# Two helices against DarP: reading an interface candidate by candidate

## How the starting design sits

The target is DarP, a bacterial protein that helps ribosomes mature, here in a version from Betaproteobacteria. The binder is a 63-residue minibinder. Every structure and every outcome below comes from computation; nobody has measured whether any of these designs binds.

Target sequence: MVDSDDRPGELPIKSPSKSVLPSKSELKRQMHALQRLGARLVELNRDQFARLDLPEELREAVEFAHRVTAHEARRRHMQYLGKLMRRVDADVIRAALDRVTGESRTAVSLMHRAESWRNRLLDDDQALTAFVAEHTDADVQWLRSAIRAARRERELQQPPKHARELYRRLHQQLEARFNDDEPRRER

Starting binder sequence: NDEELRAFKRIMPRQYRHLMKNVREAREAGDEAALAQLRGEHKSMMDLYRAMMKLAREDAARR

Structure prediction before any mutation:
């Protein structure tokens, strides 16, 4: 029986984008981005690297990069690794890297994004519409009430109890969306 | 050093087999864009091979 389905657990080879004719400058930028992505793979610690699901030849090439100490050999190997990266979907690799490095970087990113949204919601009347468009499962009525209360606290120079509550809920909302892209985590 | 050379000798033949398999498949499919990319991979692999062999010769000369 011939199996024509995708092989489980392997990263797909990158398909051409809808753009048929990338400029010379765009090709150079793409290669530099792939080289940086390959460097990120090499920088992973052993536990992070073990959690990635990479094609065998890419995995072996990254493992060799950890062992290369001579400057010229390392430079040549990183060039080779960058060319191998063209055969994988860069967005899938970037997402996997973000996931496995995300203990500290995701936590900091989520904090900054929640703080940014809170500030926008307090300062810009159209920000709630933008937030709900991006987070369709958000409790709009609760958010509207919390924004009103937090604005009133600020106007009356009261302790920012409702602003902290708003931040906490936004952080939960952003964290839940991140977890929907990965296996759900329990508190 | 010797550990680098041992790892290289273990890994590079497998990488070369993968490369040649991909070349055969691209040639059979008439995929000229893939062949161009694979020529770049081959060149980079050969540059690496030459750099590693230069290191091996330099280490041997120091002994």
């Amino acid at each position: 029986m011939v199996d024509s389905d995708d092989r489980p657990g392997e990263l797909p080879i990158k398909s051409p984008s809808k753009s048929v004719l990338p400029s010379k400058s765009e090709l150079k930028r793409q290669m530099h981005a792939l080289q940086r992505l390959g460097a990120r793979l090499v920088e992973l610690n052993r536990d992070q690297f073990a959690r990635l699901d990479l094609p065998e030849e890419l995995r072996e090439a990254v493992e060799f990069a950890h062992r290369v100490t001579a400057h010229e050999a390392r430079r040549r190997h990183m060039q080779y690794l960058g060319k191998l990266m063209r055969r994988v979907d860069a967005d899938v690799i970037r997402a996997a890297l973000d996931r496995v490095t995300g203990e500290s970087r995701t936590a900091v990113s989520l904090m900054h994004r929640a703080e940014s949204w809170r500030n926008r919601l307090l300062d810009d009347d159209q920000a709630l519409t933008a937030f709900v468009a991006e987070h369709t499962d958000a409790d709009v009525q609760w958010l509207r009430s919390a924004i009103r209360a937090a604005r009133r606290e600020r106007e009356l120079q009261q302790p920012p109890k409702h602003a902290r509550e708003l931040y906490r809920r936004l952080h939960q909302q952003l964290e839940a969306r991140f977890n929907d892209d990965e296996p759900r985590r329990e508190r | 050093n010797d550990e680098e050379l041992r790892a290289f000798k273990r890994i590079m033949p497998r990488q070369y087999r993968h490369l040649m398999k991909n070349v055969r498949e691209a040639r059979e499919a008439g995929d000229e864009a893939a062949l161009a990319q694979l020529r770049g991979e081959h060149k980079s692999m050969m540059d690496l091979y030459r750099a590693m062999m230069k290191l091996a010769r330099e280490d041997a000369a120091r002994r």

Two binder helices lie against a helical part of the target. Helix 1 runs along target residues E57, E60 and F64 and reaches the loop at V68, T69 and A70. There, binder E4 hydrogen-bonds to the loop, A7, F8 and I11 pack on F64, and Q15 and H18 sit by E57. Helix 2 follows the target's next helix, from A70 and R76 up to R87. Its L48 lies on R76 and H77, its M45 on Y80, and its E41 pairs with R87.

Each candidate below is compared with the reference, meaning the best design so far. A candidate's mutations are carried forward only if it is predicted to beat that reference.

## Helix 1 along E57

If E4D, Q15A and N22R went into the binder together, would the complex with the target be more or less stable?

Prediction: much less stable. In the reference, E4 grips the loop at V68, T69 and A70. Q15 packs on E57 and hydrogen-bonds to its backbone, and also to E60 and Y80. N22 only grazes E57 and R87. The model finds no reliable placement for the new binder, so there are no new contacts to compare. Alanine cannot make glutamine's side-chain hydrogen bonds, which may matter, but three mutations arrive at once and none can be singled out. The starting design remains the reference.

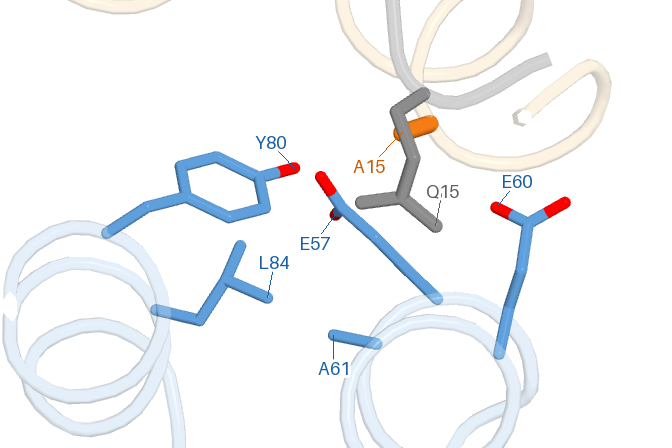
Close-up of Q15A, with the old side chain in gray, the new one in orange and target residues E57, E60, A61, Y80 and L84 in blue. Each close-up shows one of several predicted models, with close polar atoms joined by dashes; a bond that most other predictions lack is treated as absent in the text.

## Helix 2 over R76 and H77

If L48Y were made, would you call the result a stronger or weaker binder?

Prediction: much stronger. L48 sits mid-helix and packs on R76 and H77. Y48 keeps both contacts, adds Y80 and gains a hydrogen bond to H77. Nearby, A51 now packs on R76 and M52 on A73, while E4 and E41 each give up a contact. The likely reason is that tyrosine offers a larger aromatic surface plus a polar group, and this spot has partners for both. L48Y is carried forward into the new reference.

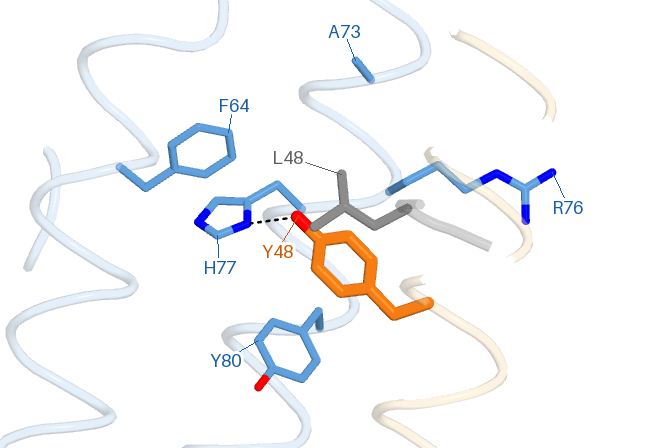
Close-up of L48Y, with target residues F64, A73, R76, H77 and Y80.

## Q15 and H18 beside E56, E57 and E60

I'd welcome your opinion on whether H18N pushes the affinity of the binder up or down.

Prediction: down, by a wide margin. H18 lies one helical turn past R14 and packs on E56 and E57. With asparagine there, the model no longer settles on a way to dock the binder. Asparagine is smaller and could cover less of the two glutamates, but without a trusted pose the contacts cannot confirm that. The reference keeps H18.

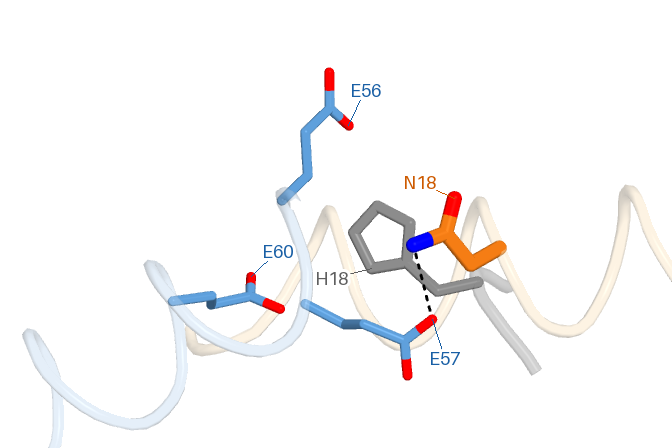
Close-up of H18N, with target residues E56, E57 and E60.

Statement: H18Y, E41D and S44N together would impair recognition of the target. True?

Prediction: not true; recognition stays about steady. Y18 still packs on E56 and E57, and adds packing and a hydrogen bond at E60. D41 forms a salt bridge with R87, where E41 only packed, and N44 packs on K83, which S44 merely brushed. Against that, Q15 loses its hydrogen bond to E60. The local gains look good, yet the contacts don't explain why they bring no overall benefit. The reference is unchanged.

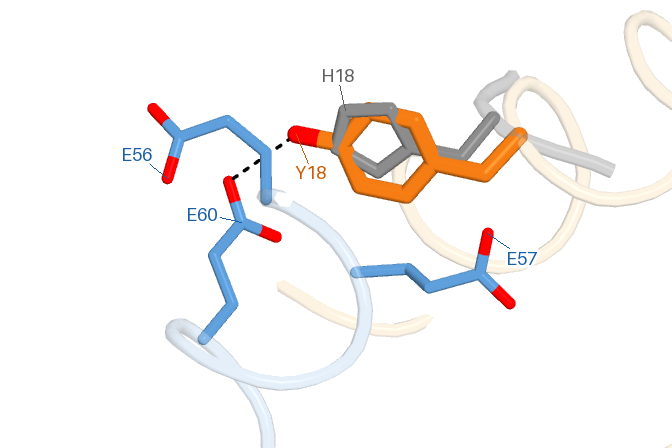
Close-up of H18Y, with target residues E56, E57 and E60.

If Q15A, H18N and Q37E were made together, would you call the result a stronger or weaker binder?

Prediction: much weaker. Q15 holds E57, E60 and Y80 in the reference, H18 packs on E56 and E57, and Q37, early in helix 2, hardly meets R86. No dependable pose emerges for the candidate. Two polar side chains facing the same glutamates are cut down at once, which plausibly hurts, though the trio cannot show how the loss divides. The reference stays.

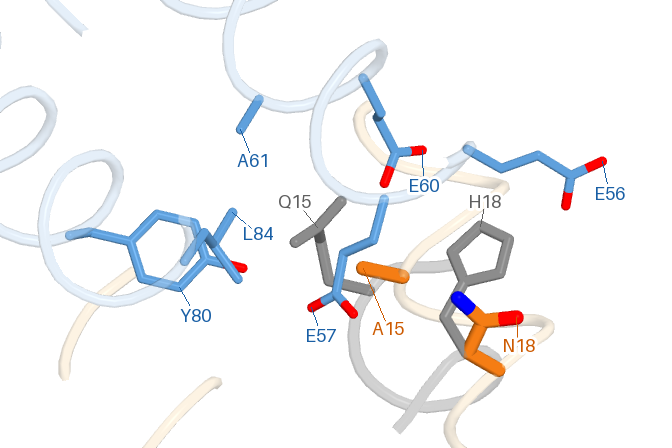
Close-up of Q15A and H18N, with target residues E56, E57, E60, A61, Y80 and L84.

If Q15A alone went into the binder, would the complex be more or less stable?

Prediction: much less stable. This candidate isolates the mutation. Q15 hydrogen-bonds to the backbone of E57 and to E60 and Y80, and packs on E57 and Y80. Once it is alanine, the model cannot place the binder with confidence. The probable cause is that alanine is short and nonpolar, so it can replace none of those side-chain hydrogen bonds. Q15 stays in the reference.

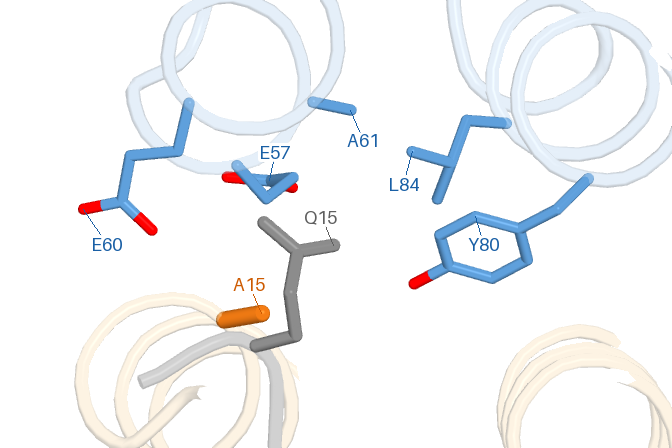
Close-up of Q15A laid onto the earlier design's pose, with target residues E57, E60, A61, Y80 and L84.

## From F64 across to R87

Statement: A7M, E41V and L55Q together would impair recognition of the target. True?

Prediction: true, recognition would be badly impaired. A7 packs on F64 and R67 near the start of helix 1. On helix 2, E41 packs on R87 and L55 packs on E72 and A73. The candidate gives no pose worth reading. E41V removes a negative charge beside a positive arginine, which may contribute, but the three mutations are not separated. The reference is unchanged.

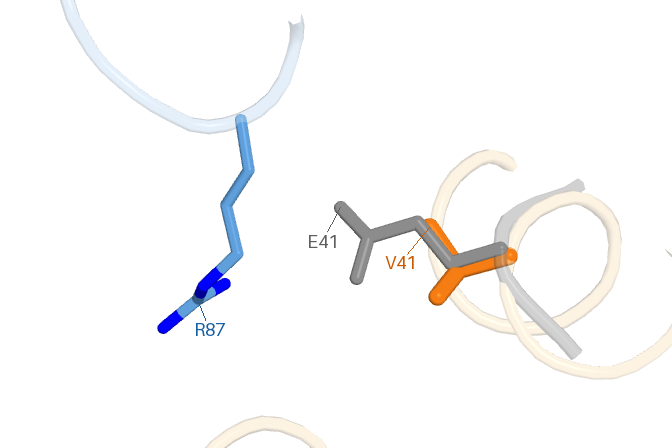
Close-up of E41V laid onto the earlier design's pose, with target residue R87.

I'd welcome your opinion on whether D47E pushes the affinity of the binder up or down.

Prediction: neither direction, it seems. D47 is next to Y48 but has no lasting contact with the target in the reference, and E47 has none either. The charge is the same and only the length differs, so a small effect is unsurprising. Away from the mutation, binder E3 picks up a salt bridge with R67, without a visible benefit overall. D47 stays.

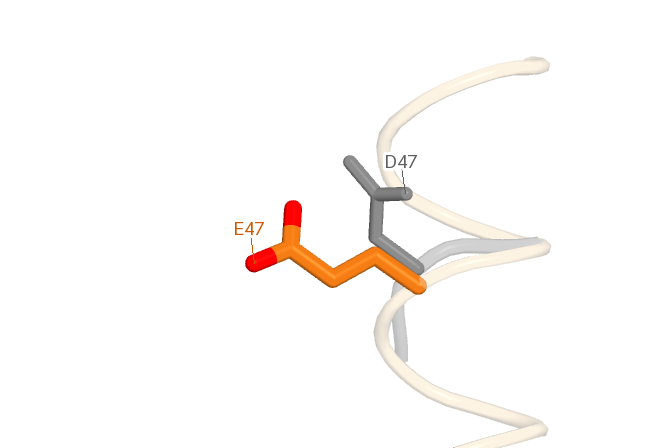
Close-up of D47E, with no target residue close enough to be drawn.

## F64 and K83, seen from positions 11 and 44

Statement: I11Y, K21R and S44D together would impair recognition of the target. True?

Prediction: not true; recognition would improve. I11 packs on F64 alone, while Y11 spreads over E60, A61, F64 and H77. S44 barely meets K83, while D44 packs on it and forms salt bridges with both K83 and R86. R21 only grazes E57. E3 also pairs with R67, and Q15 loses its hydrogen bond to Y80. A broader aromatic side chain and a well-placed negative charge are the likely contributors, though their shares are unknown. All three mutations are carried forward with Y48.

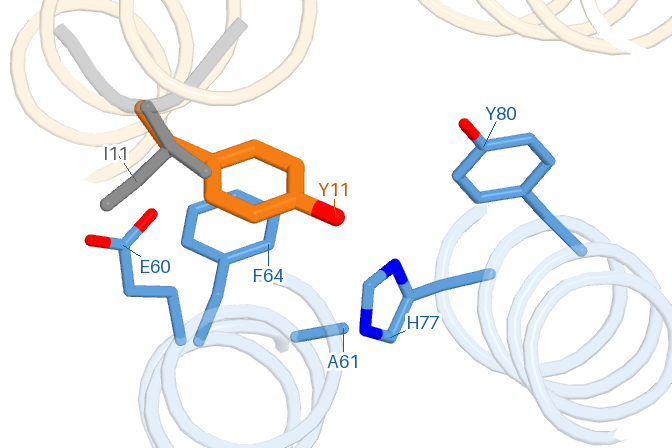
Close-up of I11Y, with target residues E60, A61, F64, H77 and Y80.

I'd welcome your opinion on whether D44P pushes the affinity of the binder up or down.

Prediction: down. D44 packs on K83 and makes salt bridges with K83 and R86. P44 only skims K83, and M52 stops packing on R76. Proline has no charge to offer two basic residues, which probably accounts for much of the drop. D44 stays in the reference.

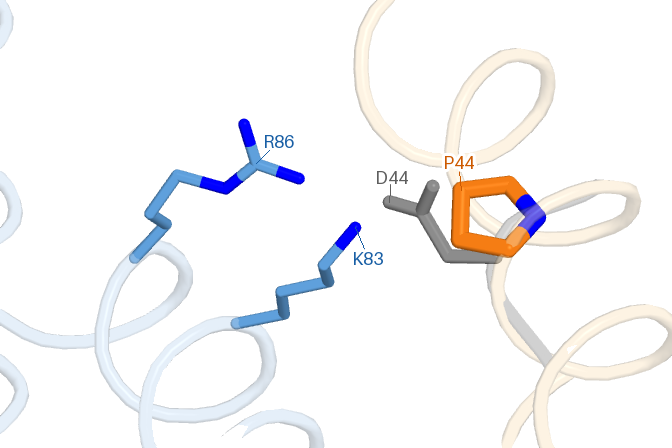
Close-up of D44P, with target residues K83 and R86.

## Both helices, from H77 back to E57

If E41R, Y48F and M52L were made together, would you call the result a stronger or weaker binder?

Prediction: much weaker. E41 pairs with R87 in the reference; R41 instead sits near that arginine with the same charge, although it packs on Y80, L84 and R87 and finds a salt bridge with E57. F48 packs on F64, V68, A73, R76 and H77 but loses the hydrogen bond to H77. L52 barely reaches A73, where M52 packed on both A73 and R76. Swapping attraction for repulsion at R87 is a plausible factor, but the mutations are not tested apart. The reference holds.

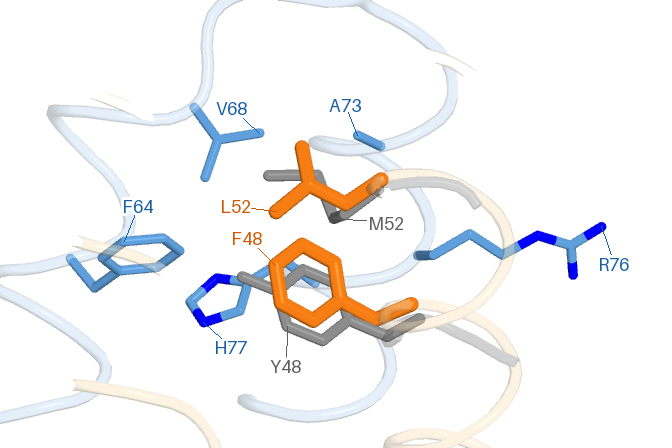
Close-up of Y48F and M52L, with the old binder laid onto the new pose and target residues F64, V68, A73, R76 and H77.

If H18N, G40E and D47E went into the binder, would the complex be more or less stable?

Prediction: about equally stable. H18 packs on E56 and E57 and hydrogen-bonds to E60, and N18 does all of this too. Position 40 has no steady contact before or after. E47 grazes R76, as D47 did, and K83 as well. N22 gains a hydrogen bond to E57. Asparagine at 18 was predicted to be very harmful in the earlier reference; the contacts don't settle why it is tolerated here, in a different background and with two companions. The reference is unchanged.

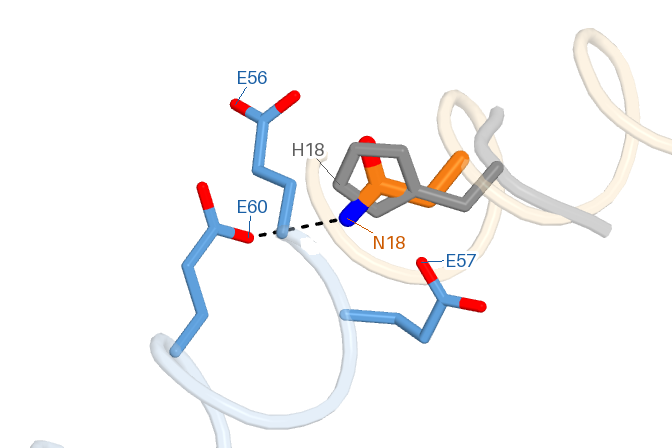
Close-up of H18N, with target residues E56, E57 and E60.

## The K83 and R86 patch and its surroundings

I'd welcome your opinion on whether D44Y pushes the affinity of the binder up or down.

Prediction: down. Y44 is far from idle: it packs on Y80 and K83 and hydrogen-bonds to R76, and Q15 regains its hydrogen bond to Y80. What disappears is D44's pair of salt bridges with K83 and R86. As with proline, the missing negative charge is the likely reason. D44 stays.

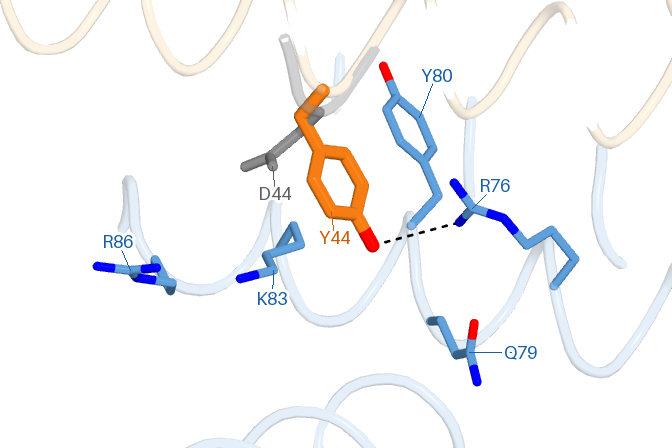
Close-up of D44Y, with target residues R76, Q79, Y80, K83 and R86.

Statement: A33E would impair recognition of the target. True?

Prediction: not true; recognition stays steady. Position 33, near the start of helix 2, has no steady contact with the target as either alanine or glutamate. The salt bridge between E3 and R67 disappears, with little apparent consequence. A mutation this far from the target has little to act on. A33 stays.

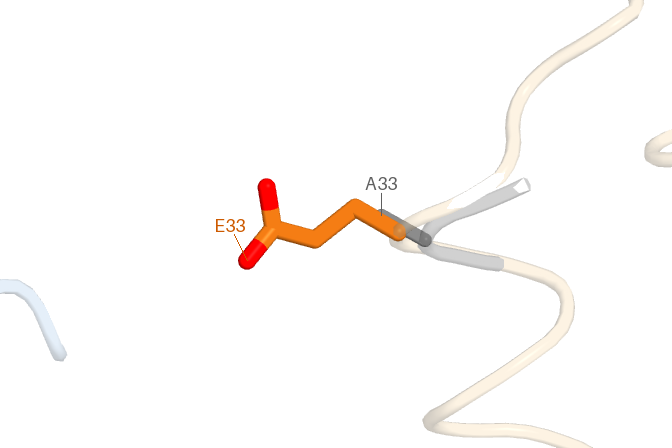
Close-up of A33E, with no target residue close enough to be drawn.

If E41P, D44A and M45K went into the binder, would the complex be more or less stable?

Prediction: much less stable. E41 pairs with R87, D44 pairs with K83 and R86, and M45 packs on Y80. The candidate's docking cannot be modelled reliably. It removes two negative charges facing three basic residues and adds a positive one, a likely mismatch, though the individual shares stay hidden. The reference is kept.

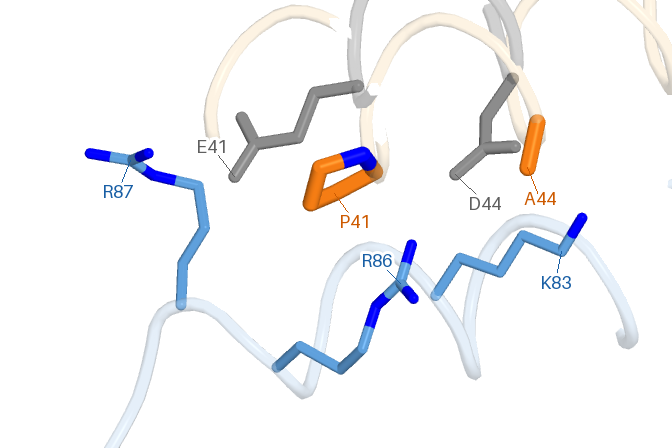
Close-up of D44A and E41P laid onto the earlier design's pose, with target residues K83, R86 and R87.

## N22 near E57

If N22K were made, would you call the result a stronger or weaker binder?

Prediction: neither; comparable to before. N22, late in helix 1, only brushes E57 and R87. K22 forms a salt bridge with E57, a sensible pairing of opposite charges, yet the contacts don't show why it adds nothing overall. N22 stays.

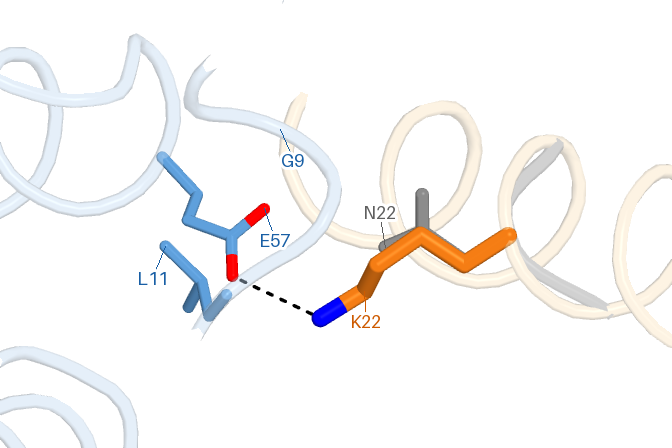
Close-up of N22K, with the old binder laid onto the new pose and target residues G9, L11 and E57.

## The best design and what this target wants

The overall best is the starting design with L48Y, I11Y, K21R and S44D. It is predicted to be a much stronger binder than the start.

Final binder sequence: NDEELRAFKRYMPRQYRHLMRNVREAREAGDEAALAQLRGEHKDMMDYYRAMMKLAREDAARR

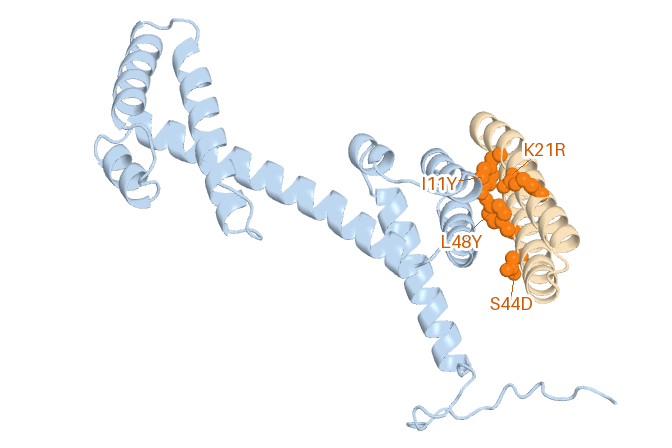
The whole final complex, with the target in pale blue, the binder in pale orange and the side chains that differ from the start as orange spheres.

The predictions favor a binder that treats this surface as two strips. Along helix 1, position 15 wants a polar side chain that can hydrogen-bond around E57; alanine alone is predicted to be very damaging. Position 11 appears to suit a broad aromatic that covers F64 and reaches H77, although I11Y was only tried in company. Position 18 is less certain: histidine is a safe choice, tyrosine held steady within a group, and asparagine's predicted effect depends on the background.

Along helix 2, tyrosine at position 48 has the clearest support, with packing on R76, H77 and Y80 and a hydrogen bond to H77. Position 44 favors aspartate, facing K83 and R86; proline and tyrosine are each predicted to be worse there. Position 41 probably wants an acidic residue near R87, since aspartate held steady while valine, arginine and proline all appeared in much weaker candidates, but always alongside other mutations.

What to avoid, then, is losing the polar reach of Q15, or the negative charge at 44 and probably at 41. Positions 33 and 47 offer little leverage. New contacts at the edge deserve caution too: the salt bridges from K22 to E57 and from E3 to R67 look attractive, yet the predictions show no clear gain from either.